Redesigning a minibinder against a DUF4440 protein

The binder covers a stretch of beta sheet on a DUF4440 domain-containing protein from Halobacteria, along with nearby loops and helices. Methionine, tryptophan, leucine and valine side chains share this surface with many acidic ones.

The target sequence: MATQTESNTELVRQYLAAFNDRDREALSELLAEDVVEHGIHDELHGVDELLEKLESHFEPFPDYSGTTETMVTEGDLVAVRYTVGGTHTGAYRDVEPTGHVAEWTGMAMYRIEDGEIAEVWLEEDRLELLEQLEVVDPPAHLRI

The starting design, a 66-residue minibinder: MELNLKDVKTKADLKLLRFYYFLYLAGKGKIKLSKEARYKLFNSLKEKYGDPSPEYLKKIEEVVDS

In silico complex, binder last:
């Protein structure tokens, strides 16, 4: 019998694997119908909004995928530090394809309720992405 | 205590500033990892990006310890 901590960790692992497999059905089944994602600037509500944002990376980065660097589970919370990346071959917002391989990082925390992801807090290093695409320069004191 | 982008001197400092904002974002939703869990994430960042600047580290540890 798996502990609740082991079950919550495995659920998030399954979610992240489904993301890499582009398995929308699996992703949808692991998310609560009324899931909420909190970002610094925005809030997303419901499965369709979360998946639309997630899938928005596939056109600009057809090989978009992620790797878990660290995962910490505590009760109904699973926190993840991750790296994502891809090759920039489609338009990304108003940035024309650059052909660069980009790799950037983020952190997410998932709150699990009734075997589903009910809340997500996401902080992703978008500046790092833009630097990798060479459309902005890092501040001079951070170039190392 | 106040953390600003202009106080960031290295990439390690920048990653820790973003970690601080991640914890802050979660805290607005009244969700707070234990101190032990916060240090586990913090240490994984230091392993990847190296030690942050000493003065910056002091500022961040104050938040992680809270």
């Amino acid at each position: 019998m798996a502990t609740q901590t082991e079950s919550n960790t495995e659920l998030v692992r399954q979610y992240l694997a489904a993301f890499n497999d582009r398995d929308r059905e699996a992703l949808s089944e692991l998310l609560a119908e009324d899931v909420v994602e909190h970002g610094i600037h925005d809030e997303l509500h419901g499965v369709d909004e979360l998946l639309e944002k997630l899938e928005s990376h596939f056109e600009p980065f057809p090989d978009y995928s992620g790797t878990t660097e660290t995962m910490v589970t505590e009760g109904d919370l699973v926190a993840v530090r991750y790296t994502v990346g891809g090759t920039h071959t489609g338009a990304y917002r108003d940035v024309e394809p650059t052909g660069h391989v980009a790799e950037w990082t983020g952190m997410a925390m998932y709150r699990i309720e009734d075997g589903e992801i009910a809340e997500v807090w996401l902080e992703e290093d978008r500046l790092e992405l833009l630097e990798q695409l060479e459309v902005v320069d890092p501040p001079a004191h951070l170039r190392i | 205590m106040e953390l600003n982008l202009k106080d960031v001197k290295t990439k390690a400092d920048l990653k820790l500033l973003r970690f601080y904002y991640f914890l802050y974002l979660a805290g607005k939703g009244k969700i707070k990892l234990s101190k032990e869990a916060r240090y586990k994430l913090f240490n994984s960042l230091k392993e990847k990006y190296g030690d942050p600047s000493p003065e910056y580290l002091k500022k961040i540890e104050e938040v992680v310890d809270s």

The binder's first helix lies across target M107, M109 and W121 and reaches the acidic target residues E123, D125 and E128. A loop passes over target L77, and the second helix meets target T70, V72 and R81. Below, residues belong to the binder unless marked as the target's.

Every structure and outcome here is computed, so treat each as a plausible prediction that no experiment has checked. Each candidate is made from and compared with the baseline, the best design so far.

1. Is complex formation favoured or disfavoured by L14E, A26L, L33M and A37H together? Prediction: Disfavoured. In the baseline, L14 rests on target L142, A26 on target W121 and L33 on target L77 and M109, while A37 grazes target V72 and E74. The candidate cannot be placed reliably on the target, so there are no new contacts to read and no single mutation to blame.

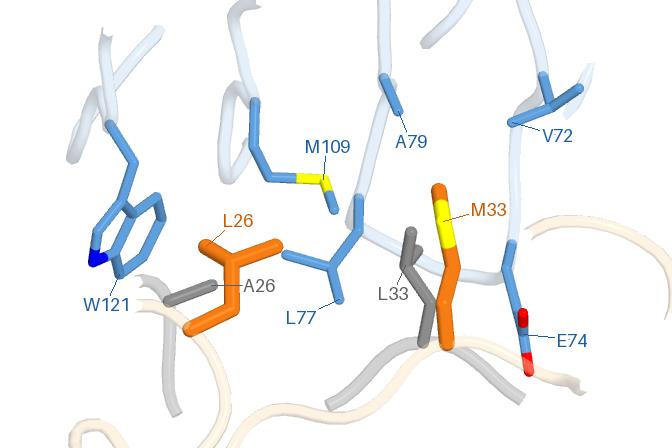
L33M and A26L near target L77, M109 and W121, with old side chains in grey, new ones in orange and target residues in blue. Only one of the repeated predictions is pictured each time, with dashes for its possible hydrogen bonds; the text follows the consensus of the predictions, so the two can differ.

2. Does L33A alone damage binding? Prediction: It does; binding suffers badly. From the loop between the helices, L33 reaches target L77 and M109. With alanine there, the model finds no convincing bound arrangement. A methyl group is probably too short to cover this hydrophobic patch and anchor the loop.

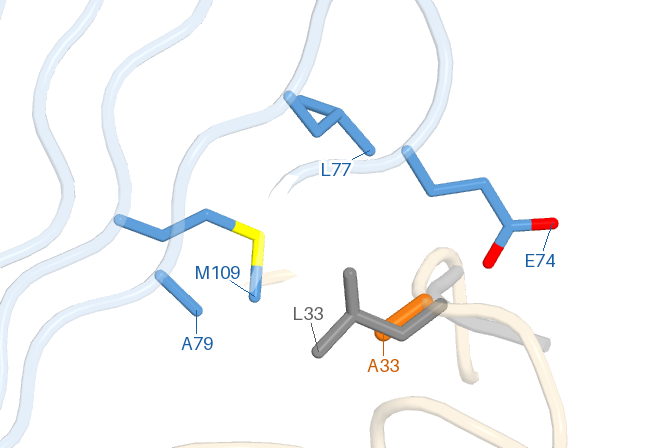
L33A beside target E74, L77, A79 and M109.

3. Suppose we introduce L25I, A26L, L33A and L41F: what happens to binding? Prediction: Binding decreases. The original side chains span the interface, from L25 against target G39 to L41 against target V72, and where their replacements sit is uncertain. L33A is a suspect, having done harm alone, although the contacts do not explain why this combination fares less badly.

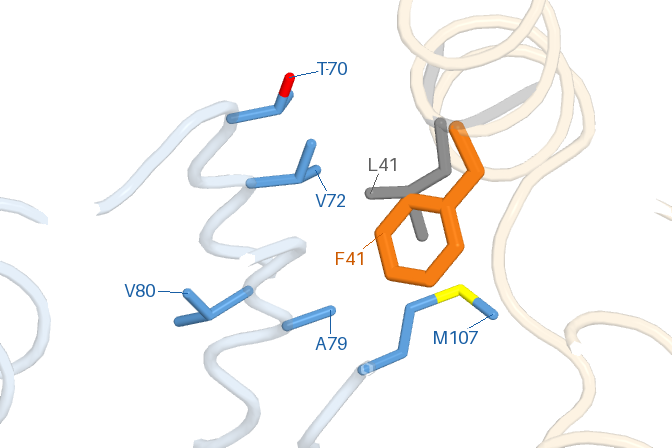
L41F, overlaid on the baseline's pose, near target T70, V72, A79 and M107.

4. Would F22D make a stronger or weaker binder? Prediction: Weaker. F22 projects from the first helix onto target M107, A108, M109 and E123. The aspartate version has no dependable pose, but chemistry suggests a reason: it removes a broad nonpolar ring and puts a negative charge beside methionines and a glutamate.

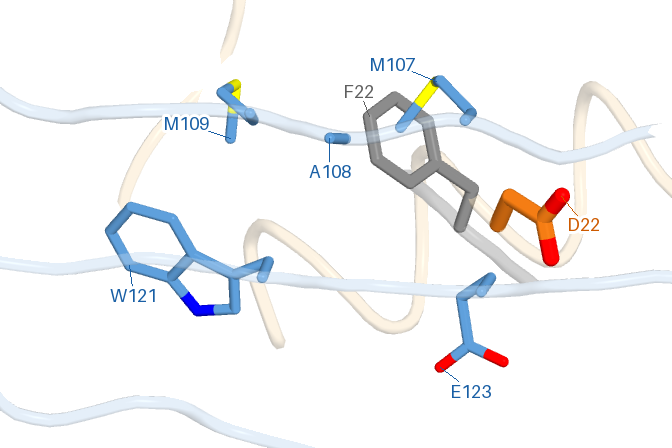
F22D among target M107, A108, M109, W121 and E123.

5. With L5A, L25A, S34L and S44A, should we expect the binder to improve? Prediction: No, expect a steep decline. In the baseline, L5 brushes target H141 and L25 meets target G39, while S34 hydrogen-bonds to target E74 and S44 to target T70 and R81. No trustworthy complex emerges for the candidate. Losing the serine hydroxyls may matter, but that cannot be separated from shortening the leucines.

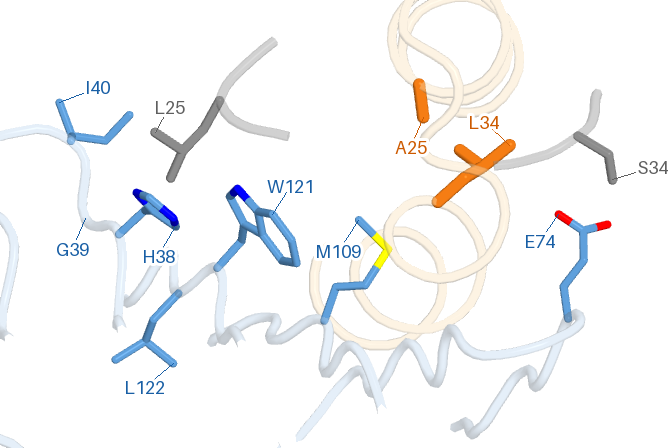
S34L and L25A, overlaid on the baseline's pose, with target G39, E74 and W121.

6. Does G29A favour or disfavour complex formation? Prediction: Neither; formation is essentially unaffected. G29, at the end of the first helix, has no lasting contact with the target. Alanine reaches target W121 and K40 picks up target T70, but A26 loses touch with that tryptophan. The exchange may simply cancel out, and the starting design remains the baseline.

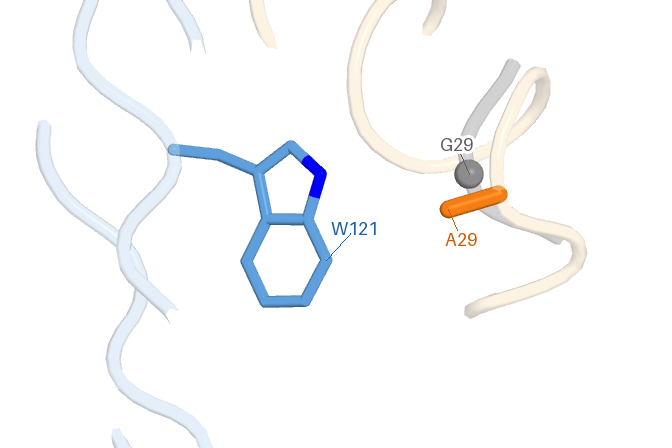
G29A next to target W121.

7. Do T10H, L25I, A26S and L45F together harm binding? Prediction: They do; binding suffers. Beforehand, T10 skims target L142, and L25, A26 and L45 lie against target G39, W121 and R81, respectively. Afterwards, the binder's position is unresolved. A polar serine beside the tryptophan or a bulky ring at position 45 could be responsible, though neither is tested alone.

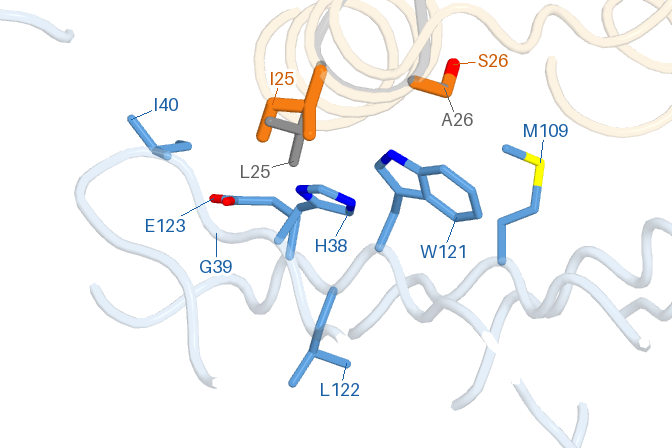
L25I and A26S near target G39, M109 and W121.

8. What happens to binding if we introduce R18F? Prediction: Binding stays put. R18, in the first helix, forms salt bridges with target E123 and D125 and a hydrogen bond to the backbone of target E124. Phenylalanine instead lies along those residues and target G106 and M107. Elsewhere, L45 reaches target M107 and Y49 hydrogen-bonds to target T105. The new contacts seem to offset the lost charge pairing, and the mutation is not kept.

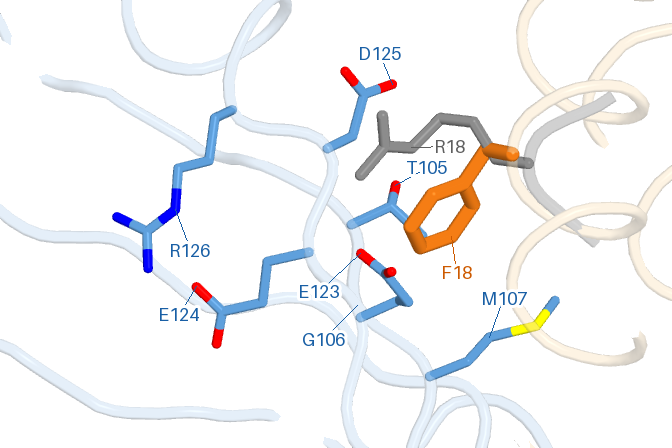
R18F with target G106, M107, E123, E124 and D125.

9. If L41T were made, would the binder be stronger or weaker? Prediction: Much weaker. L41 sets the second helix against target V72, and with threonine the model cannot settle on a bound position. Threonine is shorter, more polar and less comfortable in a helix, so it may compromise both the hydrophobic contact and the helix presenting it.

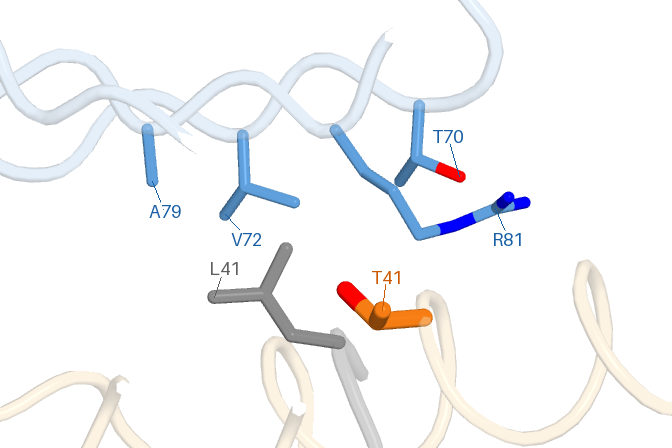
L41T facing target T70, V72, A79 and R81.

10. Should we expect A26I to improve the binder? Prediction: Yes, a large improvement is expected. Alanine at this first-helix position touches only target W121, whereas isoleucine also reaches target M109. In addition, L25 now meets target W121 and L45 meets target M107. The larger side chain probably fills a hydrophobic gap. Leucine appeared here only alongside other mutations, so those declines say little about size at this position. A26I enters the baseline.

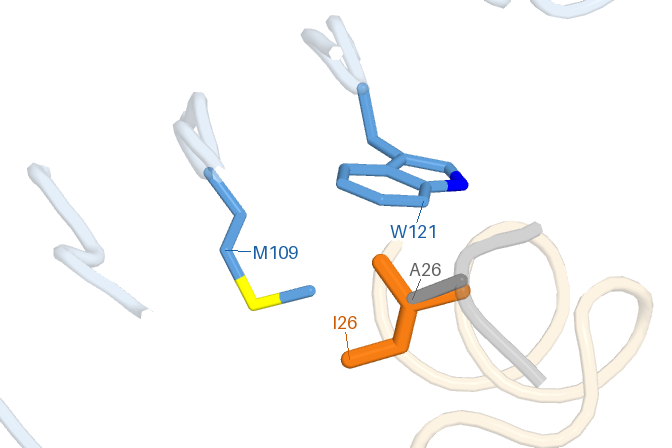
A26I beside target M109 and W121.

11. Is complex formation favoured or disfavoured by F22I? Prediction: Strongly disfavoured. Isoleucine keeps contact with target M107 and E123 and adds target L122, but gives up target A108 and M109. The links from K11, K15 and L25 to target E128, T105 and H38, respectively, also disappear. Taken with F22D, this suggests that the site needs the reach and flat shape of the ring as well as its hydrophobicity.

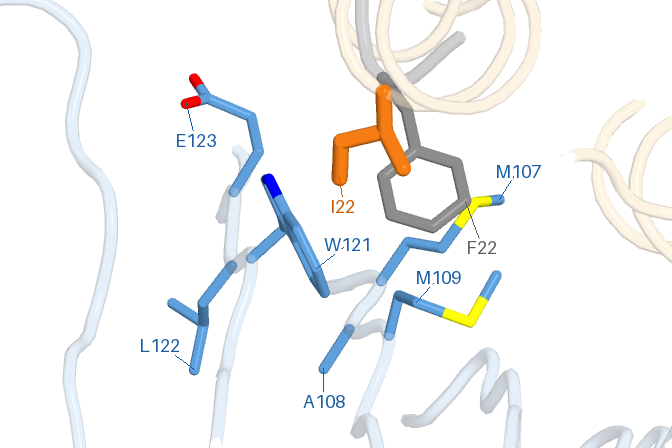
F22I among target M107, A108, M109, L122 and E123.

12. Does the pair L14R and R18Y damage binding? Prediction: It doesn't; binding improves. L14 only grazes target D125, whereas arginine forms salt bridges with target D125 and E131. Y18 gives up the old salt bridge to target E123, but lies along target E123, E124 and D125 and hydrogen-bonds to the last. Y21 also gains contact with target E123. A positive charge and a polar ring plausibly suit this acidic patch, though their shares are unknown. Both are carried forward.

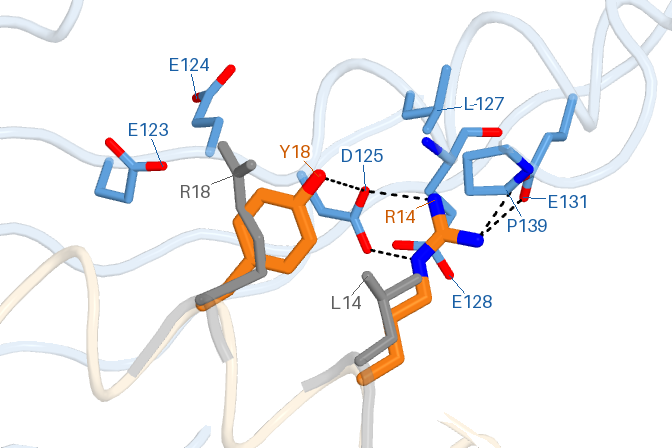
R18Y and L14R with target E123, E124, D125 and E131.

13. Say we add N4L and K40R: how does binding respond? Prediction: Binding stays about level. N4, near the N terminus, has a marginal contact with target I144, and leucine finds no steady partner. R40 leans on target V72 just as lysine does. V8 gains a backbone hydrogen bond to target H141 and contact with target L142, without evident benefit. Neither mutation is kept.

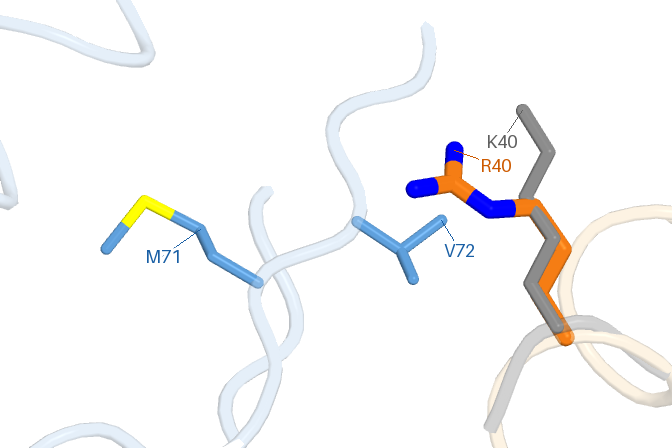
K40R beside target M71 and V72.

14. Would you call the L45I candidate a stronger or weaker binder? Prediction: Stronger. In the second helix, L45 touches target R81 and M107. Isoleucine keeps only the arginine contact, while L41 takes up target M107 and K48 settles against target E69. The branched side chain may help its neighbours seat better, which is a reason to look beyond the mutated residue. L45I joins the baseline.

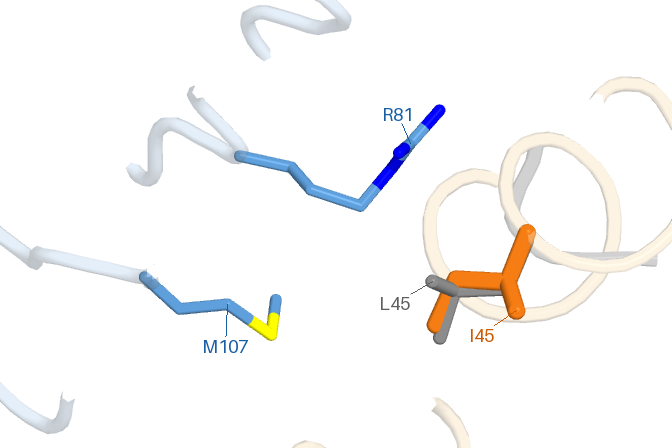
L45I with target R81 and M107.

15. If we introduce Y21R, L25K, G29S and K48E, should the binder improve? Prediction: Yes, improvement is expected. R21 retains the tyrosine's contact with target E123. Where L25 rests against target H38, G39, I40 and W121, lysine stays on the tryptophan, hydrogen-bonds to the backbones of target G39 and L122, and pairs with target E123. S29 adds a hydrogen bond to target W121 that glycine lacks. K48E swaps a salt bridge with target E69 for one with target R81, leaving like charges close together, and Y18 loses target E123. The new polar contacts may outweigh these costs, but the credit belongs to the group, and all four are carried forward.

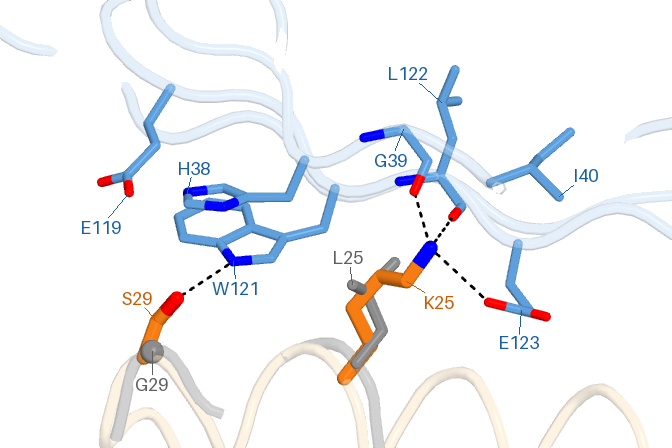
L25K and G29S near target G39, W121, L122 and E123.

16. Does I31V favour or disfavour the complex? Prediction: Neither; formation is about the same. In the loop, I31 covers target L77, M109 and W121. Valine lets go of the methionine, while F22, K25 and L33 gain contact with target W121, H38 and L77, respectively. Neighbours appear to compensate for the missing carbon, and the baseline keeps I31.

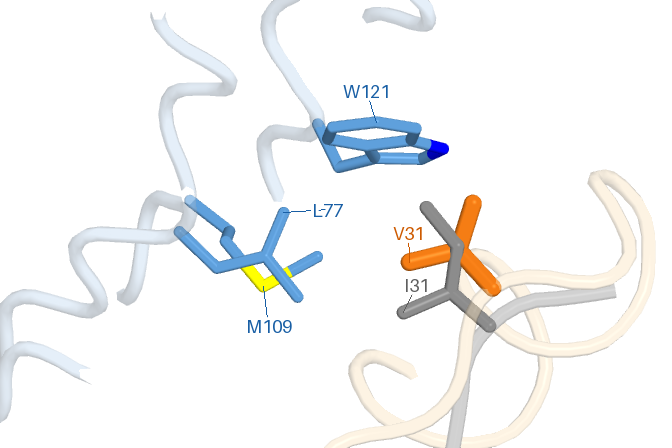
I31V beside target L77, M109 and W121.

17. Is L5Y harmful to binding? Prediction: It isn't; binding is stable. L5, in the N-terminal loop, only brushes target L127, while tyrosine rests against target L127 and P139. Extra contact at this edge of the interface seems to be worth little, and the mutation is left out.

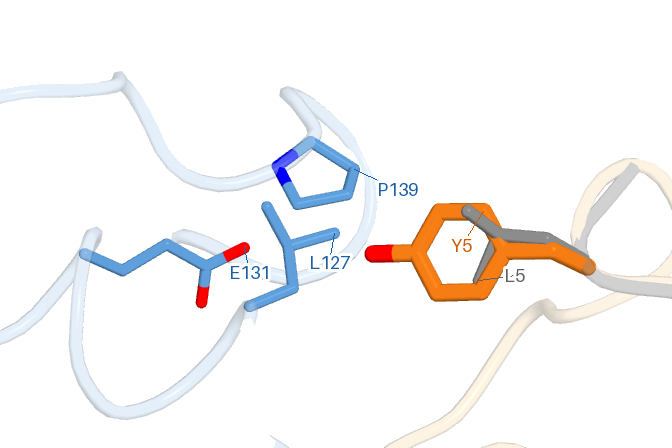
L5Y near target L127, E131 and P139.

18. What becomes of binding with K46L? Prediction: Binding holds steady. Neither lysine nor leucine at this second-helix position keeps any contact with the target, which probably explains the indifference. K25 gains some packing against target E123, but the baseline does not change.

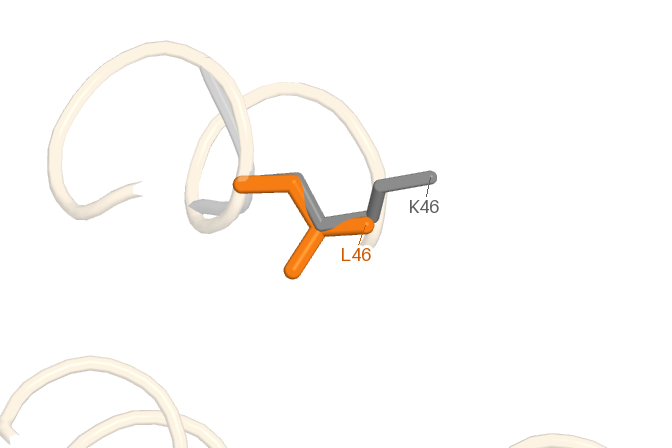
K46L, with no target residue close enough to be drawn.

The best design overall is candidate 15, which carries L14R, R18Y, Y21R, L25K, A26I, G29S, L45I and K48E. It is predicted to bind far better than the starting design, and its interface is modelled with confidence.

The final sequence: MELNLKDVKTKADRKLLYFYRFLYKIGKSKIKLSKEARYKLFNSIKEEYGDPSPEYLKKIEEVVDS

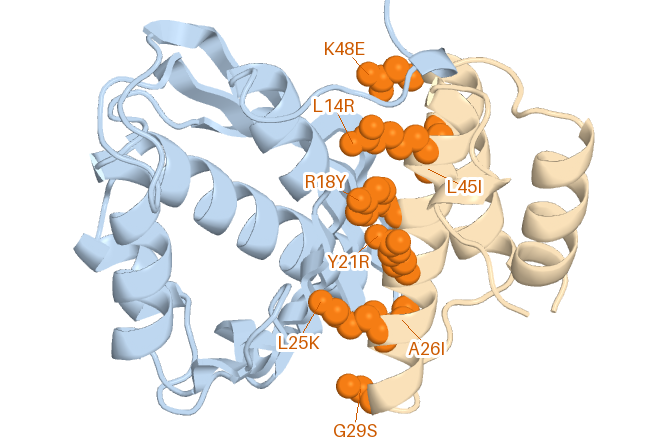
The whole final complex, with the target in pale blue, the binder in pale orange and side chains that differ from the start as orange spheres.

So what does this target want from a binder? The predictions favour a well-filled hydrophobic centre: phenylalanine at 22 over target M107, A108 and M109, isoleucine at 26 against target M109 and W121, leucine at 33 on target M109, and leucine at 41 on target V72 and M107. Single mutations support each choice, as they do isoleucine over leucine at 45, beside target R81. Position 31 accepts isoleucine or valine.

Around that centre, the predictions favour polar side chains with specific partners. R14 and Y18 serve the acidic patch around target D125, R21 and K25 meet target E123, S29 bonds to target W121, and E48 pairs with target R81. These are supported only in groups, as is keeping S34 and S44 for their hydrogen bonds to target E74, T70 and R81.

The changes to avoid, by these predictions, are replacing the ring at 22 with an acid or a smaller branched side chain, trimming L33 to alanine, and putting a short polar residue at 41. The mutations tried at 4, 5, 40 and 46 offer little expected gain in binding, so the fit of the centre and its polar rim deserves attention first.